# Variants of a minibinder against 3-isopropylmalate dehydratase small subunit 1

The starting design was a 64-residue minibinder that set two helices against 3-isopropylmalate dehydratase small subunit 1. Helix 1 ran across an arginine-rich patch and a neighboring hydrophobic surface, while helix 2 lay along the target's C-terminal loop. Every structure and binding outcome described here was computationally predicted, not measured.

Target sequence: MIRGRVWKFGDNISTDHIAPGRYFHLRNNLEELAKHVLEDAMEDFAKKVQKGDIIVAGKNFGLGSSREHAARIIKIAGVSCIVAKSFARIFYRNAINVGLPVIELKEVDEINQGDELEIDLENGVLKNLTTGKEYRFTPIPKFLLEILKEDGIVNYLKKHGSFPKV

Starting design: MDFTGMTNDQKIEKLGAAFEDRVEELYNEWMANGKDPADDAKIDAHRAEMNAIWRGIVAEYEAQ

In silico complex, binder last:
Amino acid sequence: MIRGRVWKFGDNISTDHIAPGRYFHLRNNLEELAKHVLEDAMEDFAKKVQKGDIIVAGKNFGLGSSREHAARIIKIAGVSCIVAKSFARIFYRNAINVGLPVIELKEVDEINQGDELEIDLENGVLKNLTTGKEYRFTPIPKFLLEILKEDGIVNYLKKHGSFPKV
Amino acid sequence: MDFTGMTNDQKIEKLGAAFEDRVEELYNEWMANGKDPADDAKIDAHRAEMNAIWRGIVAEYEAQ
């Protein structure tokens, strides 16, 4: 059960917004790079985000060049889940692989900055505790949930010795 | 699959993405056309291929 405060973003949040190019010199120090995460989309996000907080965004979250570290620095910053209207395919895979839950929800426009959400990944239920509304989303496939349970694909393979059964 | 310039963790994450993409391709086909009994064998073969590649990565790392 995921529970956290919403940080609301718009459409087309690119990998350049998530990991600004001016910080390319930090690409091998992800703890430092994470201190600037999403800085170009929301100036104070990295300073104010708390462990367990939830990103809610519009269409095409994670678009742009294929940057594996974009998902990882969001996770390092303490984000527990990203809820978006849609994701760039490569970003979605990178998030799963680093143990960061990602959820597609069409009703994101009904969720506001500062709302508190409770998310049941297994049953595909998102509750907005601030508004009292409840939404259903297509659950993450079970084999991907198994990867998330182990906090990413590297840990999954170390523990299980094999890619998940489908 | 090209692993040029990657750390072991990056190689494993790329392999994970490739596994996930192939499974989703088959899933989308099943939703459109119905599951073929041969589809389980395709998944099992792909999973075995990914496991073999991963074990090769581990063996190279342990040989260092």

Each step edited the template, the best design up to that point, and was compared with it.

## Step 1: G16→L and M50→I

Binder G16, in helix 1, grazed target N97, I153 and F163, and M50, in helix 2, rested on F163. With G16→L and M50→I, the design was a far poorer predicted binder and could not be placed reliably. Leucine may have lacked room where glycine let the helix approach closely, although neither edit was tested alone.

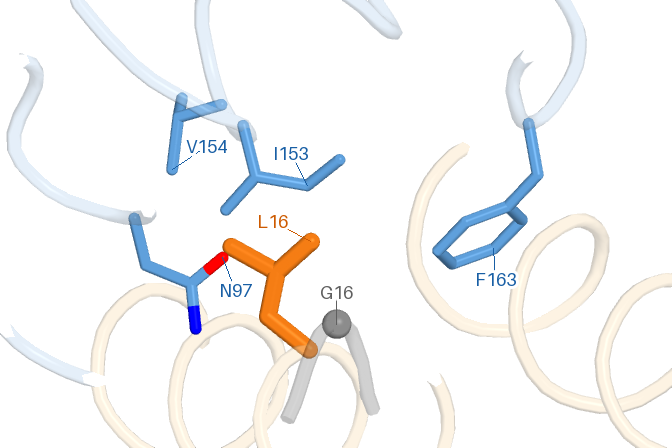
G16→L overlaid on the template's pose, with the old residue gray, the new one orange and target N97, I153, V154 and F163 blue. Throughout, dashed lines are the polar contacts of just the one model drawn; the text goes by what most predictions agree on, which may be fewer bonds.

## Step 2: N8→Y and E20→F

In helix 1, N8 had no steady partner, and E20 lay against target R93 and L144. N8→Y with E20→F was expected to give a stronger binder and became the template. F20 kept both neighbors, while Y8 only brushed target V154. A ring probably suited the leucine and the arginine's aliphatic stem better than a carboxylate did, but the gain belonged to the pair.

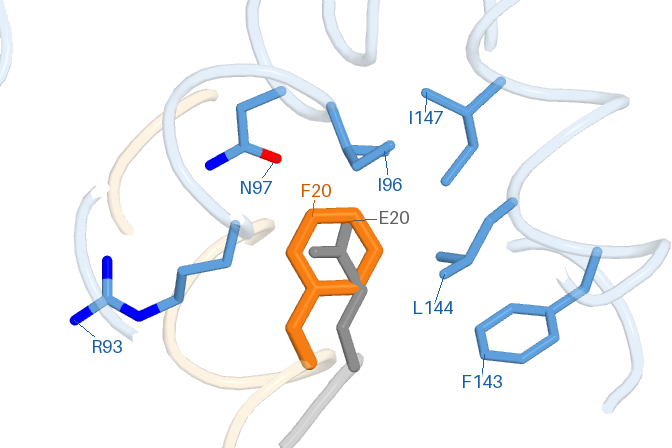
E20→F among target R93, I96, F143 and L144.

## Step 3: E13→T and D21→W

E13→T and D21→W removed helix 1 acids that formed salt bridges with target R72 and R93, respectively. The result was a poorer predicted binder. T13 kept a backbone hydrogen bond to target N97 and touched E68, and W21 leaned on R93. Losing the charge pairs was a plausible cause.

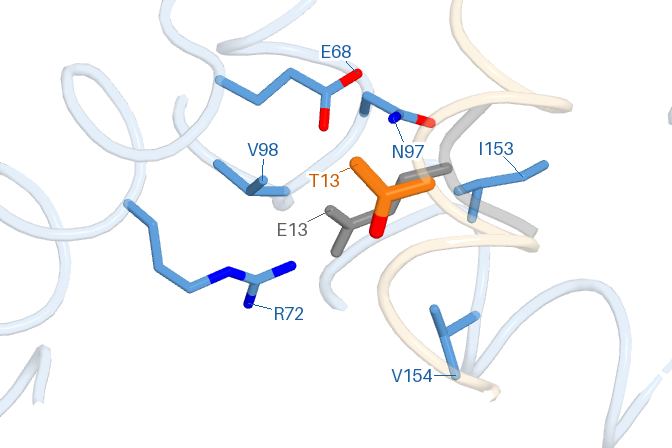
E13→T near target E68, R72 and N97.

## Step 4: I43→E

I43, in helix 2, contacted the target's last residue, V166. I43→E alone was expected to make a far weaker binder, and no dependable pose emerged. A charge was probably ill suited to this small hydrophobic contact.

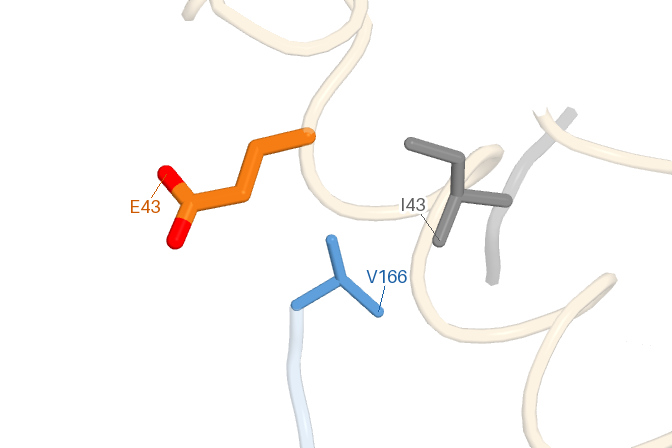
I43→E beside target V166, overlaid on the template's pose.

## Step 5: D9→K and D21→W

On helix 1, D9 touched target V154 and D21 paired with R93. Combining D9→K with D21→W produced a poorer predicted binder. K9 sat near target R72, suggesting repulsion between like charges, and W21 touched R93 without a salt bridge. Either edit could have been responsible.

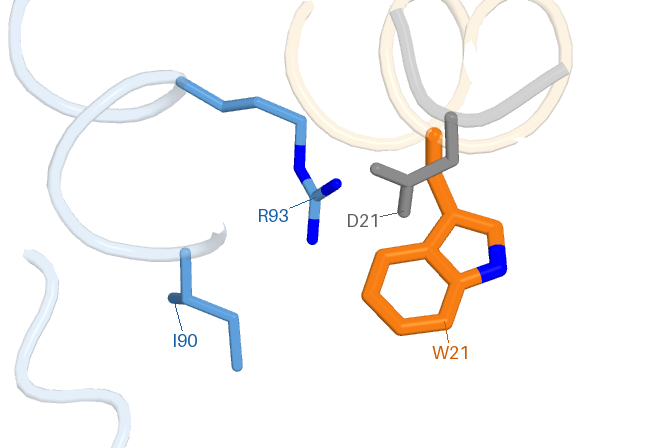
D21→W beside target I90 and R93.

## Step 6: G16→M and R47→W

G16→M enlarged the glycine near target N97, I153 and F163. R47→W replaced a helix 2 arginine that hydrogen-bonded to target S162 and the backbone of F163 and P164. This variant was expected to be a far weaker binder, and its placement was uncertain. Crowding at position 16, loss of the arginine's hydrogen bonds, or both could explain it.

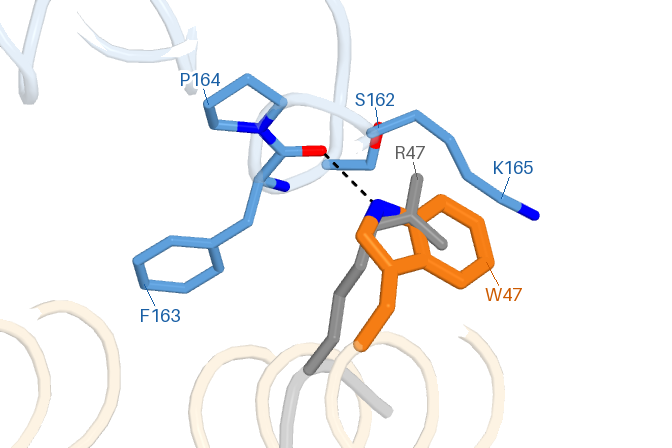
R47→W alongside target S162, F163, P164 and K165.

## Step 7: D21→N and V23→E

D21→N neutralized a partner of target R93, and V23→E altered a helix 1 valine lying against target F143 and V166. A far poorer predicted binder resulted, with no trustworthy pose. As in step 4, an acid facing hydrophobic residues was a likely cause, though D21→N may have contributed.

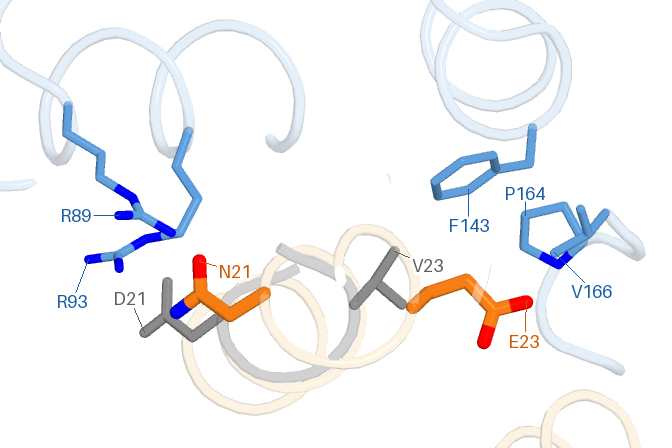
V23→E and D21→N with target R89, R93, F143 and V166.

## Step 8: I12→Y

I12, in helix 1, nestled against target I153 and V154. After I12→Y, the design was expected to be a weaker binder. Tyrosine kept V154 and reached L157 and K158 but left I153, and binder D9 gained a salt bridge to K158. These contacts did not explain the decline, though the large polar ring may have fitted less well than an aliphatic chain.

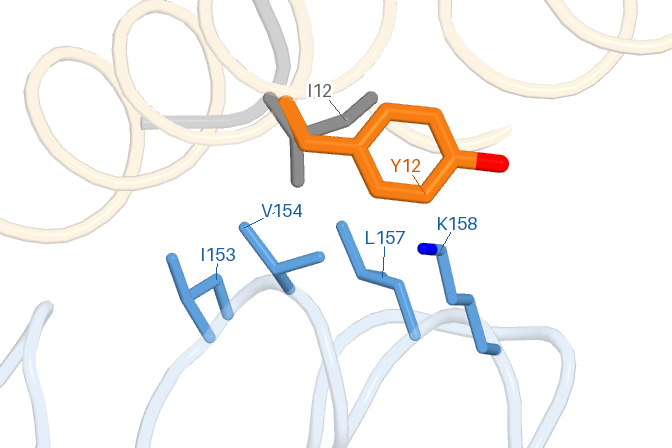
I12→Y against target I153, V154, L157 and K158.

## Step 9: N51→V

N51, in helix 2, hydrogen-bonded to target S162 and the backbone of F163. N51→V made a poorer predicted binder. Valine still touched both residues but formed neither bond, and binder R47 also lost its bond to S162. This edge of the loop appeared to need a polar partner.

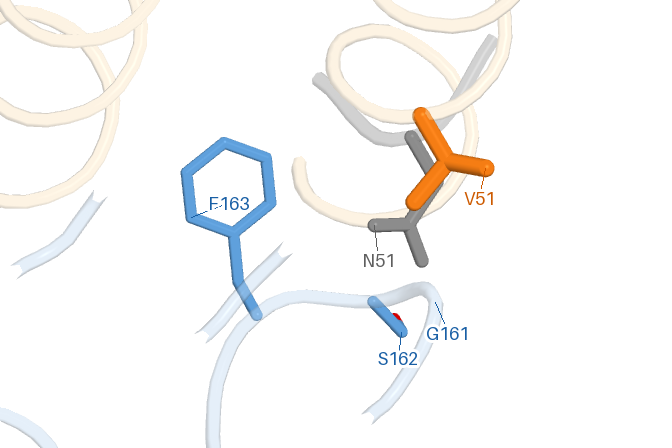
N51→V next to target G161, S162 and F163.

## Step 10: F19→W

F19, midway along helix 1, contacted target F143, F163, P164 and V166. With F19→W alone, the design was expected to be a far stronger binder, and it became the template. Tryptophan gave up V166 but added L144, I147 and I153, while binder Y27 gained target P141 and F143. The larger ring probably filled the hydrophobic space between the target's helices and terminal loop more completely.

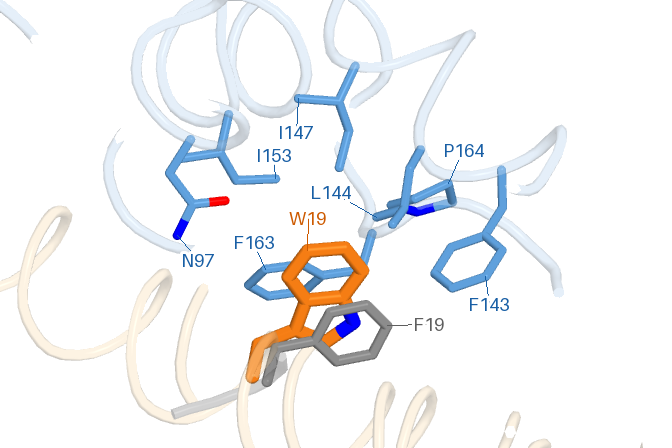
F19→W among target F143, L144, I147, I153, F163 and P164.

## Step 11: E24→D and Y27→L

Late in helix 1, E24 paired with target R89, and Y27 covered P141, F143 and V166. E24→D with Y27→L yielded a far poorer predicted binder. D24 retained the salt bridge, but L27 missed P141, and binder W19 lost target L144 and I153. Removing the tyrosine ring may have unsettled the helix, although a pull from the shorter acid could not be excluded.

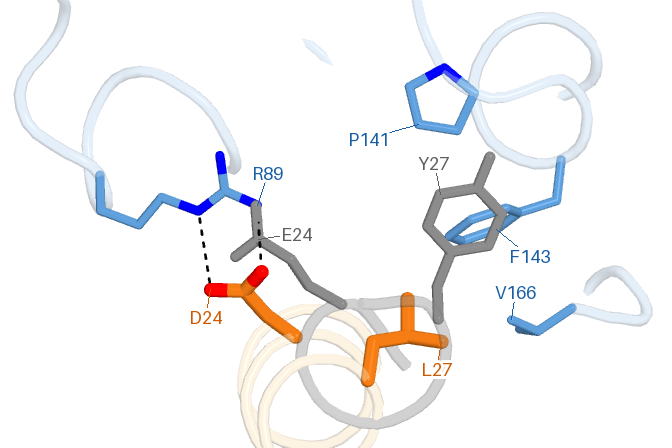
Y27→L and E24→D with target R89, P141, F143 and V166.

## Step 12: A17→E and F20→Y

A17, in helix 1, touched target R93, and F20 met Y92, R93, I96 and L144. Predicted binding was about the same after A17→E and F20→Y, so the template stayed. Y20 kept all but Y92, and E17 remained on R93 while approaching the like charge of target E68. The site seemed to tolerate a hydroxyl on the ring, unless opposing effects cancelled.

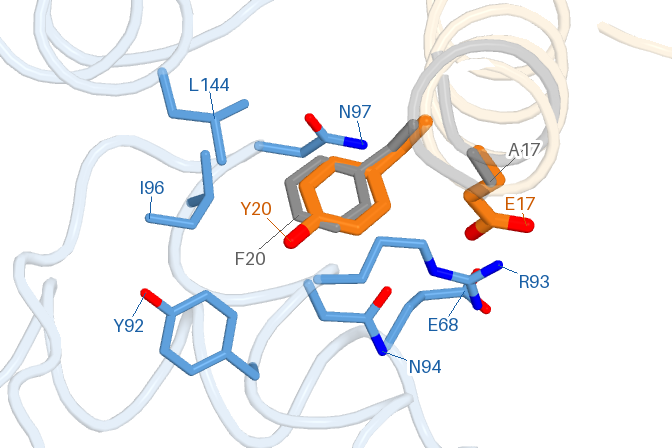
F20→Y and A17→E near target E68, R93, I96 and L144.

## Step 13: L15→Y and W54→F

L15, in helix 1, rested on target F163, and W54, in helix 2, on L157. The variant carrying L15→Y and W54→F was expected to be a far weaker binder. F54 kept L157 and added G161, whereas Y15 scarcely reached F163 and binder W19 lost target I153. That pattern pointed to disturbed packing around position 15, without isolating it.

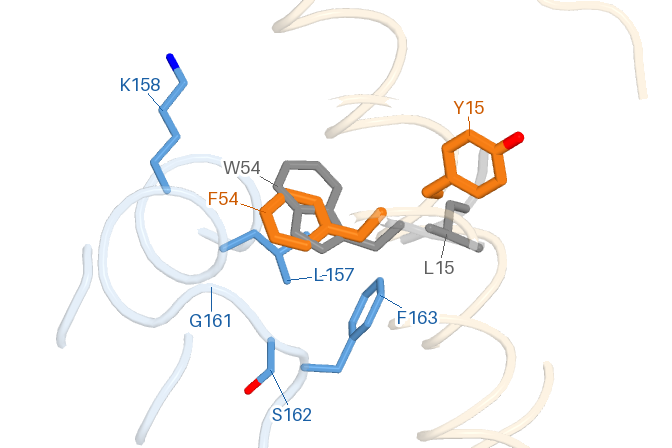
W54→F and L15→Y around target L157, G161 and F163.

## Step 14: I12→L and W54→L

I12→L and W54→L placed leucines at positions that touched target V154 and L157, respectively. Together they made a better predicted binder and were carried forward. L12 spanned target V154, L157 and K158, and L54 met L157, G161, S162 and F163. Leucine's shape apparently followed this surface more closely, though each edit's share was unknown.

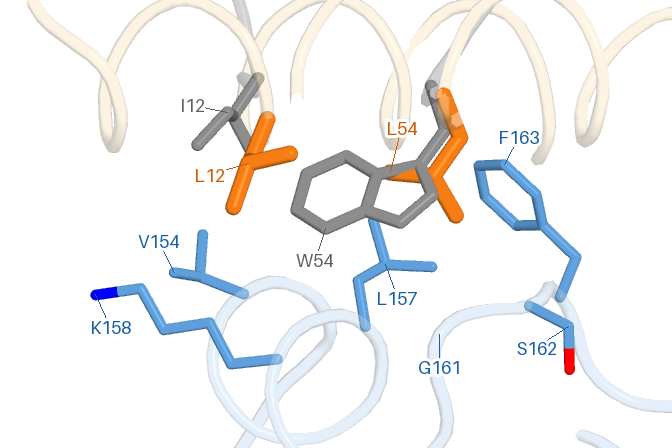
W54→L and I12→L with target V154, L157, K158 and F163.

## Step 15: D9→E and W19→Y

D9 now paired with target K158, and W19 sat among F143, L144, I147, I153, F163 and P164. A weaker binder was expected from D9→E with W19→Y. E9 preserved the salt bridge, but Y19 retained only F163 and P164. Its new hydrogen bond to the P164 backbone probably did not repay the lost hydrophobic contact.

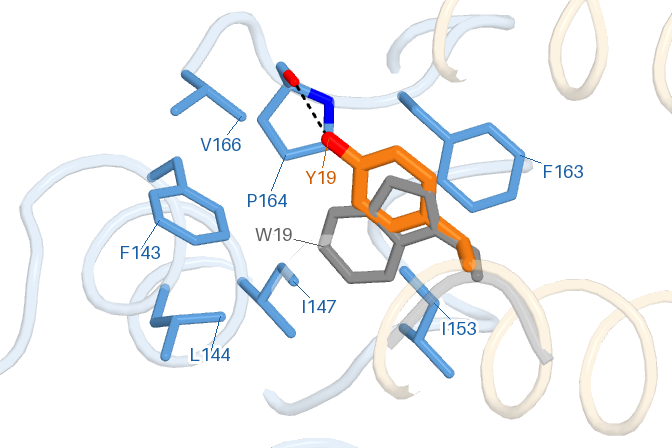
W19→Y among target F143, L144, I147, I153, F163 and P164.

## Step 16: E60→D

E60→D shortened a helix 2 acid that had no steady contact with the target. The variant was a comparable predicted binder and was not kept. D60 also lay clear of the interface, which presumably explained the indifference.

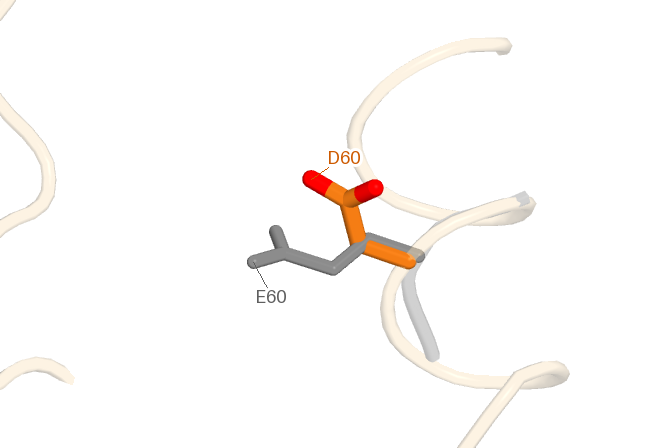
E60→D, with no target residue near enough to show.

## Step 17: F20→H and E24→T

F20→H changed the ring against target Y92, R93, I96 and L144, and E24→T removed the acid paired with R89. The design was expected to bind about as well as the template, which was retained. H20 lost Y92 but hydrogen-bonded to target N97, while T24 made no lasting contact. The R89 salt bridge was perhaps dispensable, or the new bond offset its loss.

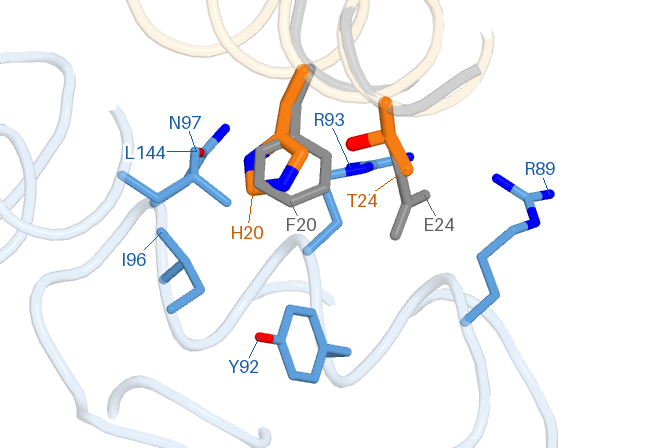
F20→H and E24→T near target R89, R93, N97 and L144.

## Step 18: Y8→T and L12→E

Early in helix 1, Y8 lay along target K158, and L12 against V154, L157 and K158. Y8→T with L12→E gave a far poorer predicted binder. T8 had no steady partner, and E12 only skimmed V154. This end of the helix probably depended on nonpolar contact, which both edits reduced.

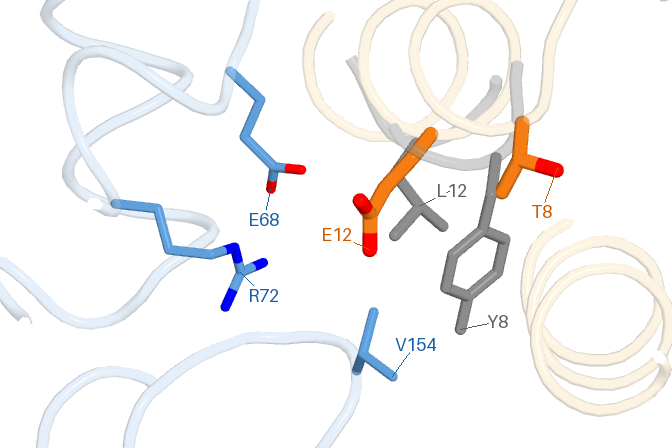
L12→E and Y8→T near target E68, R72 and V154, with the template overlaid on the variant's pose.

## Step 19: D21→E and M50→F

D21 formed a salt bridge with target R93, and M50 contacted F163. D21→E and M50→F left predicted binding essentially unchanged and were not adopted. F50 stayed on F163, and E21 touched R93 while binder E24 took over the salt bridge. Neighboring acids seemed able to substitute for one another here.

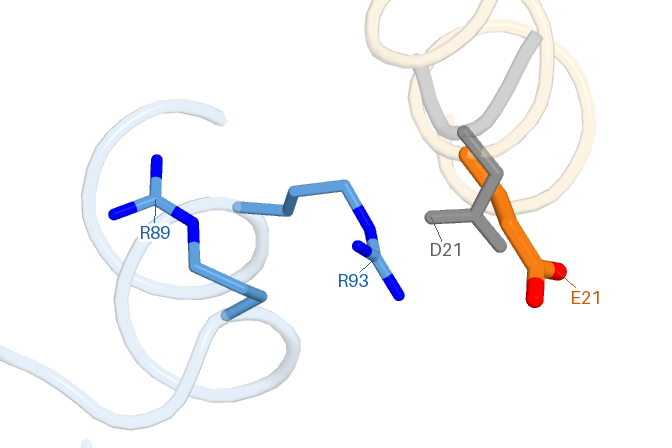
D21→E beside target R89 and R93.

## The design with N8→Y, I12→L, F19→W, E20→F and W54→L

The best of the series was the template from step 14, which also carried the edits of steps 2 and 10. It had a confidently modelled interface and was expected to be a far stronger binder than the starting design.

Final design: MDFTGMTYDQKLEKLGAAWFDRVEELYNEWMANGKDPADDAKIDAHRAEMNAILRGIVAEYEAQ

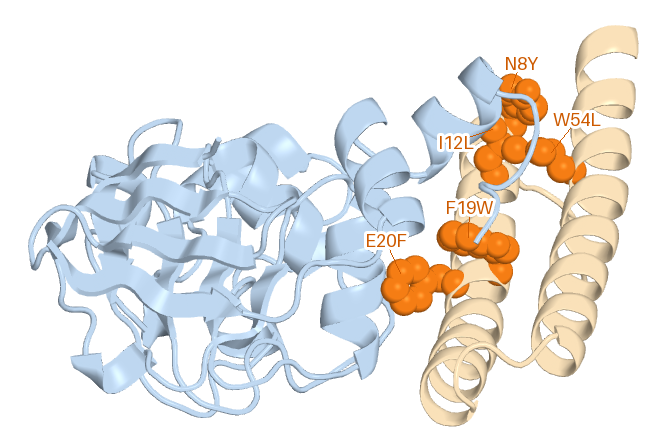
The whole final complex, with the target pale blue, the binder pale orange and side chains that differ from the start as orange spheres.

Above all, the predictions favored tryptophan at binder position 19, reaching target F143, L144, I147, I153, F163 and P164. Hydrophobic side chains extended that contact: L15 and M50 on target F163, V23 and Y27 on F143, and I43 on V166. Leucines at 12 and 54, tested together, suited the surface around target L157. Position 20 accepted phenylalanine, tyrosine or histidine against target R93, I96 and L144.

The favored polar contacts lay around this core. Binder N51 and probably R47 served as hydrogen-bond partners for the backbone of the target's terminal loop. Acids at 9, 13, 21 and 24 faced target K158, R72, R93 and R89, respectively, although the last two pairings appeared replaceable.

The predictions disfavored an acid at 43, tyrosine at 12 and valine at 51, each tested alone. Paired edits argued, less directly, against acids at 12 or 23, lysine at 9, tyrosine at 15 or 19, loss of the ring at 27, and a bulky side chain in place of G16.